User: The target is ribosome-binding factor A from Erysipelotrichales, a protein that helps the small ribosomal subunit mature.

Target sequence: MVLKKEKMNNIIQRELSTILQTEVKDPSIGFCTITGVDTTADLSISKIYVSFLNKNTKKSMEALERSKGFIRSLLAKRLTIRKCPELHFVLDTSLEYGNKIDNIIEELNEKGES

Starting minibinder, 83 residues: SERHLVYIFIHALKNFLLIVDDRGKRRRFLDFLRAYKRSGDPEEVAKAYLRENYPELYDAMERNPDTRRMAEMLEELRRELLN

Computed backbone of the complex, before any changes:
């Protein structure tokens, strides 16, 4: 289960990043990036940590929440699974880089290997 | 703040490079992340990387922030990397 949820986290981060970059057109969200994904062991809920360039993060978060249903429907199509997790957007107020940098290095190294 | 902008940049570029298959940009970013992790002054390492590789974003970050212009530069980078 741990390996499955870690693979799911990586897939969701990639696919949601694509969706946010190419499909979501609400200017009230502004520039938004995903800083982490944490999915429950049963794959029913995913916490999606987000950061905004906008100073008014409350407004940006509210706009993102309005688009949640649309975003989830696109994710479900991309995952090609019978069950897509519920998305819980969480504002990332952390500036801690430690473990995240190691994870980023590993993830990008894996993409580059073939 | 400057730390916030660097944080957003690192994660945005990582997400772009997960989508785009550009070996050179990915290698330079990985070298930067390794240097960033080892540095006693990680913010200065990030600024040097931005200055050398993404000078327009560096300029936008250094000037009194027009976050709208910064967002426009990041959107342009996104399109460049995706295409």
């Amino acid at each position: 289960m741990v390996l499955k949820k870690e693979k799911m986290n990586n897939i969701i981060q990639r696919e949601l990043s694509t969706i946010l970059q190419t499909e979501v057109k609400d200017p009230s969200i502004g520039f938004c990036t995903i800083t982490g994904v944490d999915t429950t062991a049963d794959l029913s809920i995913s916490k999606i940590y987000v950061s905004f360039l906008n100073k008014n993060t409350k407004k940006s978060m509210e706009a993102l929440e309005r688009s949640k249903g649309f975003i989830r429907s696109l994710l479900a199509k991309r995952l090609t699974i019978r069950k897509c997790p519920e998305l819980h957007f969480v504002l990332d107020t952390s500036l801690e880089y430690g473990n995240k940098i190691d994870n980023i290095i590993e993830e990008l190294n894996e993409k580059g290997e073939s | 703040s400057e730390r916030h902008l660097v944080y957003i940049f690192i994660h945005a570029l990582k997400n772009f490079l997960l989508i785009v298959d550009d070996r050179g940009k990915r290698r330079r970013f990985l070298d930067f992340l390794r240097a960033y992790k080892r540095s006693g002054d990680p913010e200065e390492v990030a600024k040097a990387y931005l200055r050398e590789n993404y000078p327009e974003l560096y300029d936008a970050m250094e000037r009194n922030p027009d976050t709208r212009r910064m967002a426009e530069m990041l959107e342009e980078l996104r399109r460049e990397l995706l295409n």

Where does the binder sit?

Advisor: It covers the target's strands and loops around F31, T35 and L53, a helix bearing Q13 and S17, and the stretch from D92 to K111. Binder helix 1 runs across the site, helix 2 meets the target's hydrophobic I101, I104, I105 and L108, and helix 4 lies by target F31 and L53. None of these binders has been made or assayed, so all structures and binding effects are predictions.

User: What does A to N at position 71 of the binder do?

Advisor: Predicted binding is about the same. On helix 4, alanine only grazes target F31 and L53, whereas asparagine rests against F31. Some helix 1 contacts with target Y97 and F31 drop out, perhaps offsetting that. The starting sequence remains the working design.

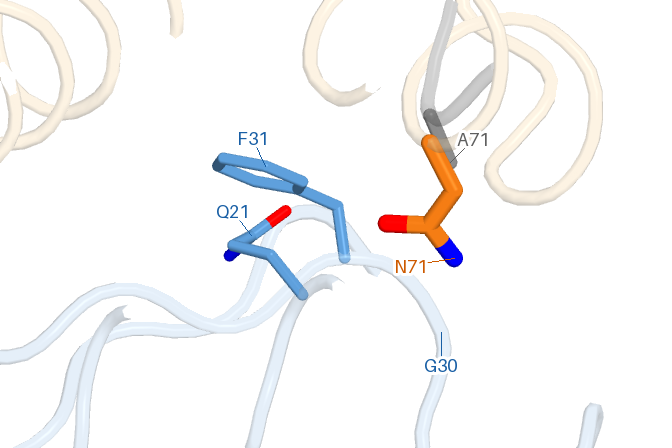
A to N at position 71 near target Q21, G30 and F31, with the old binder overlaid on the new pose (old side chain gray, new orange, target blue). Dashes in these pictures mark polar contacts in a single prediction; the text counts only contacts that most of the models share.

User: And A to G at position 71?

Advisor: The calculation has no real preference, so alanine stays. Glycine skims target F31 and L53 just as alanine does, suggesting that this side chain contributes little.

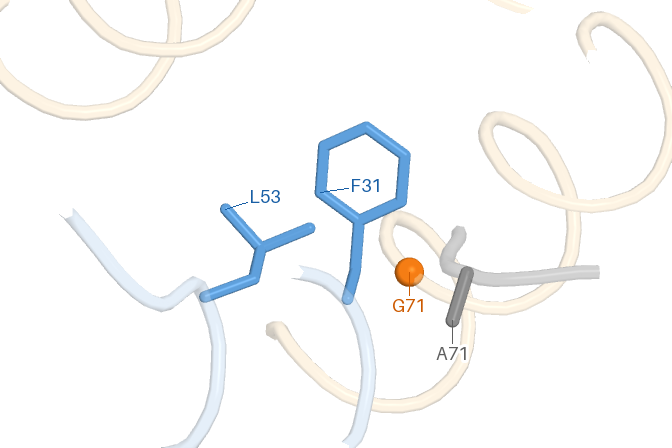
A to G at position 71, with target F31 and L53.

User: How does L to W at position 17 fare?

Advisor: It is strongly disfavored by the calculation and is dropped. The leucine on helix 1 lightly touches target L108 and K111, but with tryptophan the binder cannot be placed reliably. The large indole may not fit there.

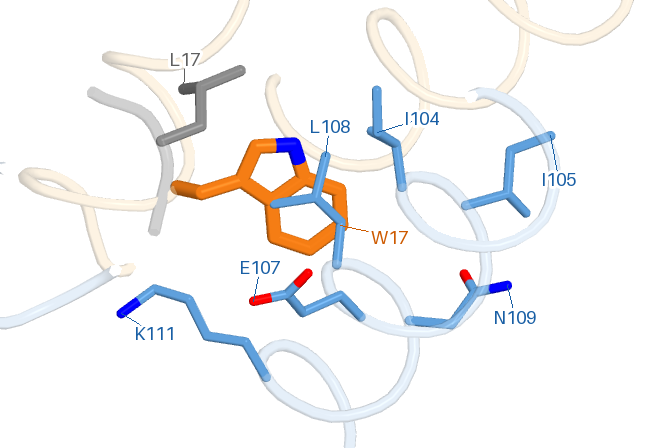
L to W at position 17, overlaid on the earlier pose beside target I104, L108 and K111.

User: What about T to M at position 67?

Advisor: Predicted binding hardly moves, and threonine stays. Either residue in this binder loop leans on target L53, so the longer side chain finds no new partner.

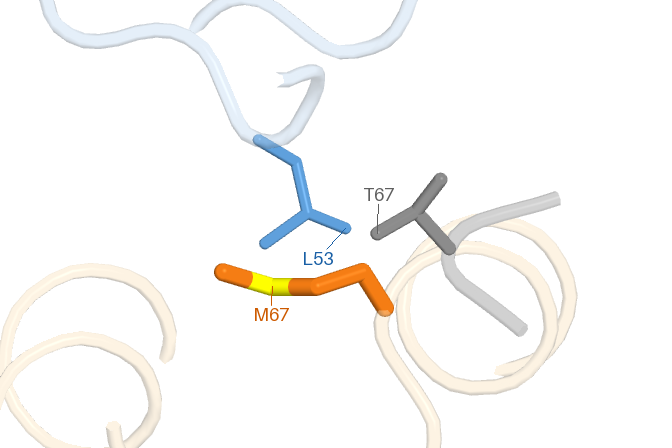
T to M at position 67, with target L53.

User: What happens with M to Q at position 73?

Advisor: Predicted binding is stronger, and this candidate becomes the working design. Neither residue on helix 4 keeps a steady contact with the target. Elsewhere, binder Y36 gains a hydrogen bond to target Y97, while binder Y7 loses its backbone hydrogen bond to Y97 and its packing against target S94. These shifts do not clearly explain the gain.

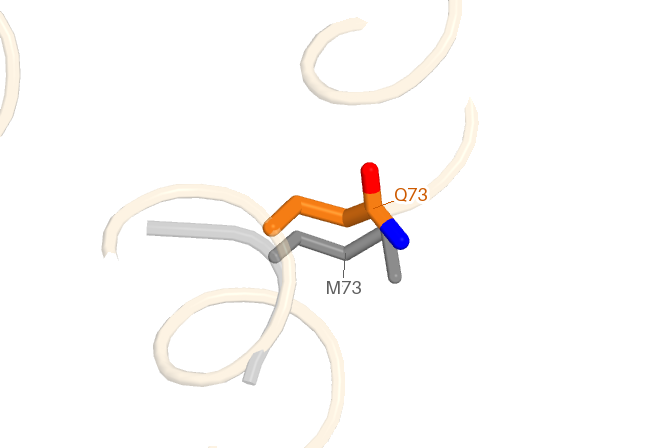
M to Q at position 73, with no target residue near enough to draw.

User: And I to K at position 10?

Advisor: Predicted binding is far weaker, so isoleucine stays. It sits on helix 1 against target Y97, and the lysine candidate has no dependable pose. Placing a charge against this hydrophobic surface is probably costly.

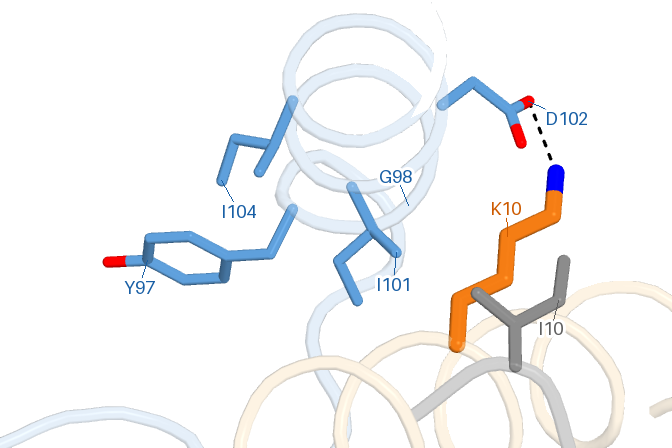
I to K at position 10, with target Y97, I101 and I104.

User: Suppose a candidate combines L to Y at position 18, V to A at position 20 and L to T at position 74.

Advisor: The calculation heavily disfavors it, and none is kept. In the working design, L18 lies against target E107 and L108, loop residue V20 brushes target K111, and L74 covers target F31. The candidate's placement is uncertain. Lost hydrophobic fit is plausible, but no single replacement can be blamed.

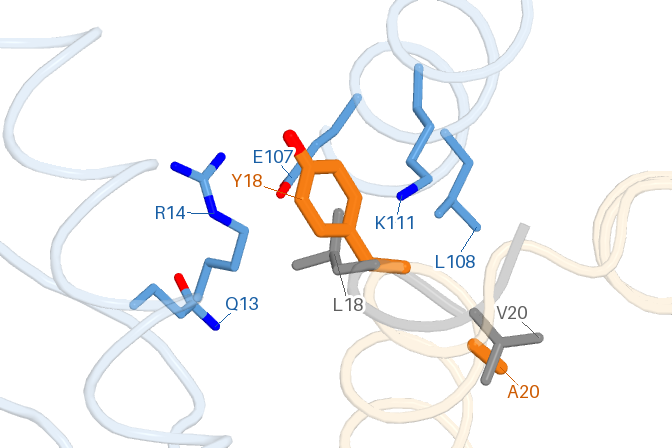
L to Y at position 18 and V to A at position 20, with target E107, L108 and K111.

User: What does L to K at position 30 do?

Advisor: It leaves predicted binding essentially level and is not adopted. On helix 2, lysine preserves leucine's packing against target I105 and L108, presumably through its hydrocarbon stem, and adds a hydrogen bond to target N109. However, binder R26 comes near the like-charged target K111, and binder Y36 loses its hydrogen bond to target Y97.

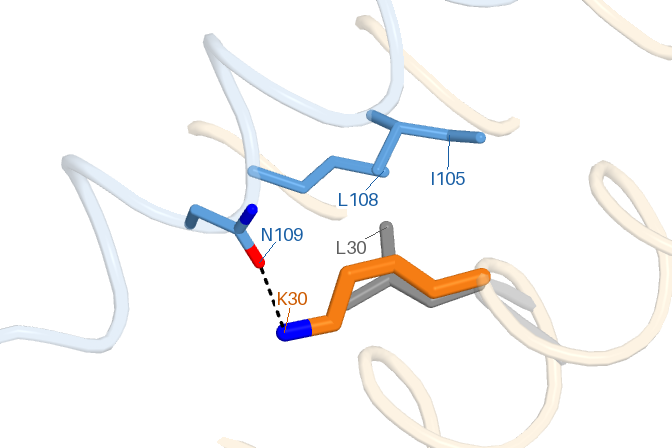
L to K at position 30, with target I105, L108 and N109.

User: How about H to R at position 4?

Advisor: This replacement is favored by the calculation and joins the working design. Like histidine, arginine near the start of helix 1 touches target L95 and hydrogen bonds to the backbone of target F52. It also bonds to the backbone of target L53, so its reach and extra donors may account for the gain.

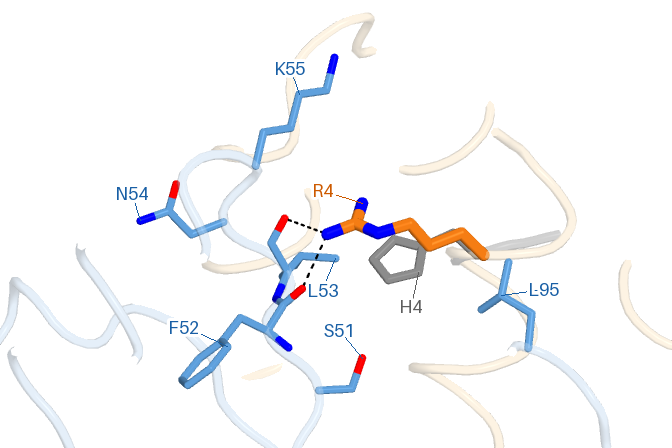
H to R at position 4, with target F52, L53 and L95.

User: And E to R at position 80?

Advisor: Predicted binding is much the same, so glutamate stays. The charge reverses at a spot on helix 4 where neither residue steadily engages the target.

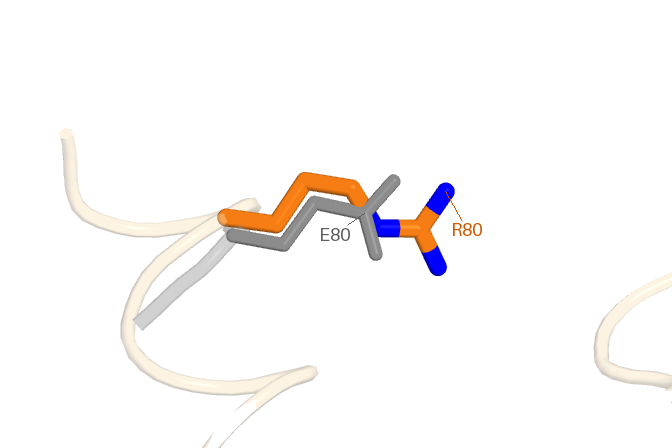
E to R at position 80, with no target residue near enough to draw.

User: What about L to F at position 17, L to K at position 30 and P to D at position 55 together?

Advisor: Predicted binding is much stronger, and all three enter the working design. F17 settles against target L108, which leucine only grazes. K30 keeps the packing on target I105 and L108, hydrogen bonds to N109 and forms a salt bridge with E113. Position 55, on helix 3, has no lasting target contact either way.

Elsewhere, binder I10, L18 and D66 gain contacts with target I101, Q13 and T18, respectively, while helix 1 gives up some with target F31, T33 and Q21. Lysine alone makes little difference in the earlier candidate, so the credit belongs to the combination.

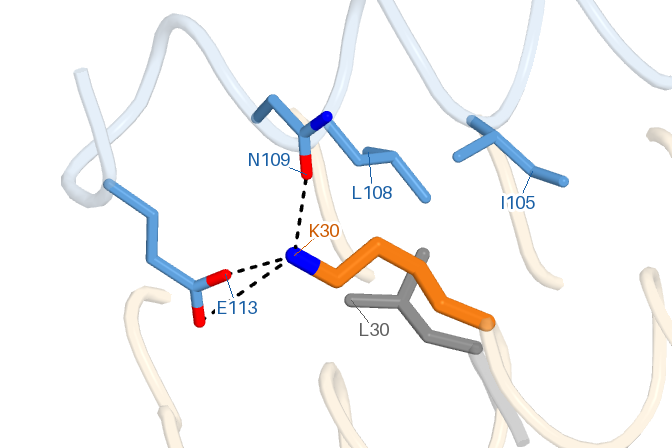
L to K at position 30, with target I105, L108, N109 and E113.

User: What comes of V to L at position 6?

Advisor: There is no appreciable change in predicted binding, and valine stays. Both side chains on helix 1 merely brush target Y97.

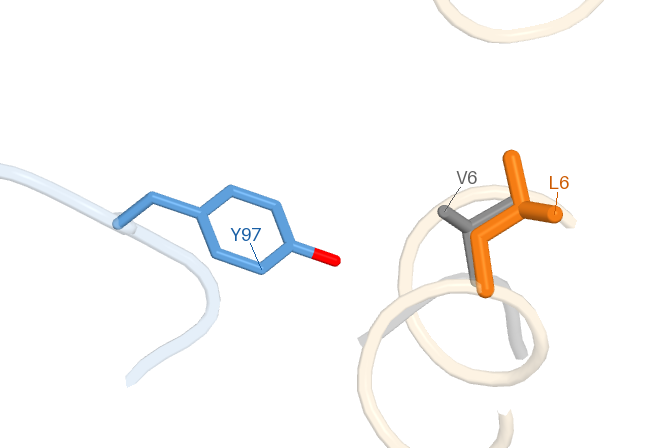
V to L at position 6, with target Y97.

User: Consider H to M at position 11, F to N at position 17 and L to I at position 18.

Advisor: That candidate is strongly disfavored by the calculation and is set aside. M11 keeps histidine's contact with target T35 and adds T33. But N17 loses the packing on target L108 and only grazes R14. I18 gives up leucine's contacts with target Q13 and R14 and its backbone hydrogen bond to K111, and binder Y7 loses hold of target D92. These losses along helix 1 probably outweigh the gains.

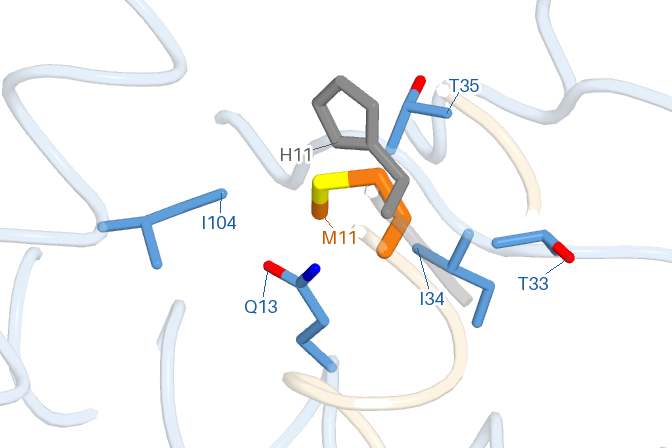
H to M at position 11, with target T33 and T35.

User: And L to D at position 18, F to L at position 29 and Q to L at position 73?

Advisor: Predicted binding is much weaker, so the working design stands. D18 still touches target R14 and forms a salt bridge with K111, but loses Q13 and sits near the negative E107. L29, like phenylalanine, meets target L108. Q73 in the current working design touches target F31 and hydrogen bonds to T33, and leucine trades that bond for contact with L53. Repulsion and lost hydrogen bonds may contribute, though the effects cannot be separated.

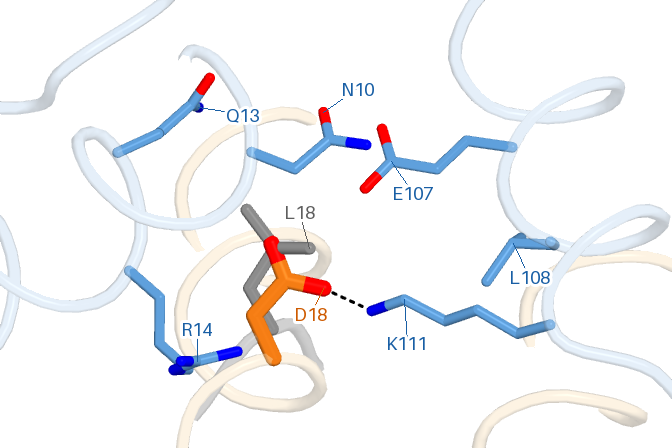
L to D at position 18, with target R14, E107 and K111.

User: What does F to R at position 29 do?

Advisor: The calculation disfavors it by a wide margin, and phenylalanine stays. Its ring on helix 2 rests on target L108, whereas the arginine candidate yields no trustworthy pose. A charged group likely suits this hydrophobic spot poorly.

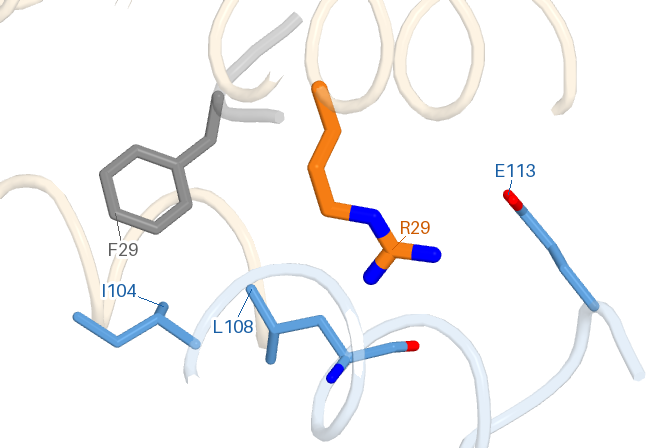
F to R at position 29, overlaid on the earlier pose beside target I104, L108 and E113.

User: How about Y to D at position 7, F to L at position 29 and R to K at position 69?

Advisor: Predicted binding is far weaker, and none is carried forward. Y7 nestles against target T35, D92 and Y97 and hydrogen bonds to D92 and K100. Aspartate forms a salt bridge with K100, but loses the packing and puts a negative charge beside D92. L29 still meets target L108. On helix 4, K69 stays against target Q21 and adds F31, but loses arginine's bond to the backbone of V24. Losing tyrosine is a plausible cause, though it is not isolated.

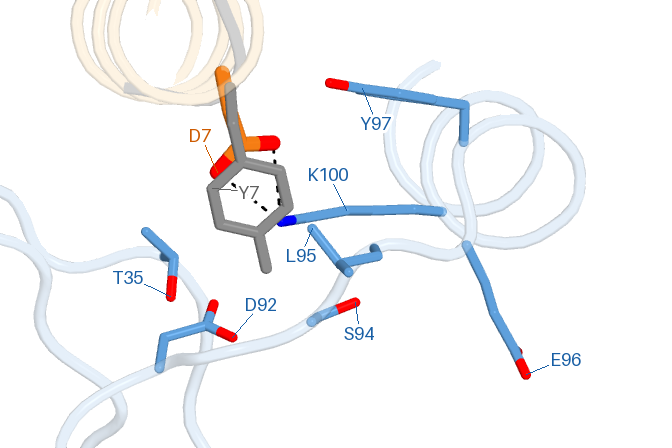
Y to D at position 7, with target T35, D92, Y97 and K100.

User: Which design comes out best, and what does this target want?

Advisor: The best carries R4, F17, K30, D55 and Q73, and its predicted binding is far stronger than the starting design's.

Final sequence: SERRLVYIFIHALKNFFLIVDDRGKRRRFKDFLRAYKRSGDPEEVAKAYLRENYDELYDAMERNPDTRRMAEQLEELRRELLN

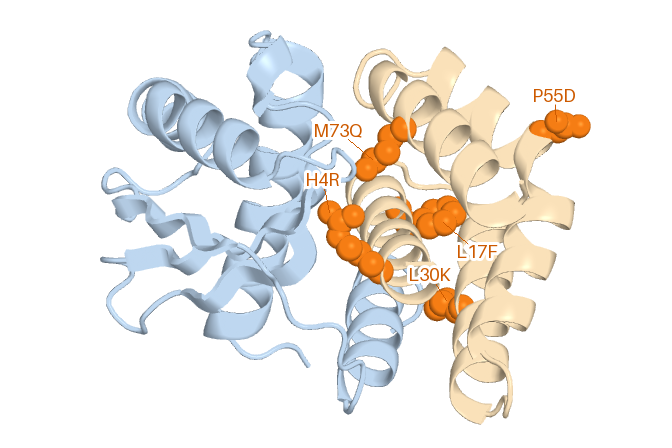
The final complex, with the target pale blue, the binder pale orange and side chains that differ from the start as orange spheres.

The predictions favor hydrophobic binder residues I10, F17, F29 and L33 against the target helix from I101 to L108, bordered by lysines at 30 and 37 that pair with target E113 and D102. On helix 1, they favor arginine at 4 reaching the target backbone at F52, and keeping tyrosine at 7 by target D92 and K100 and leucine at 18 by target Q13 and R14. Glutamine is favored at 73, which ends up beside target F31 and T33. Support for Y7, F17, L18 and K30 comes from combined replacements, and for L33 and K37 from modelled contacts alone.

The calculation disfavors positive charge at binder positions 10 and 29, tryptophan at 17, and combinations that put aspartate near target D92 or E107. The replacements tried at 6, 67, 71 and 80 make little predicted difference.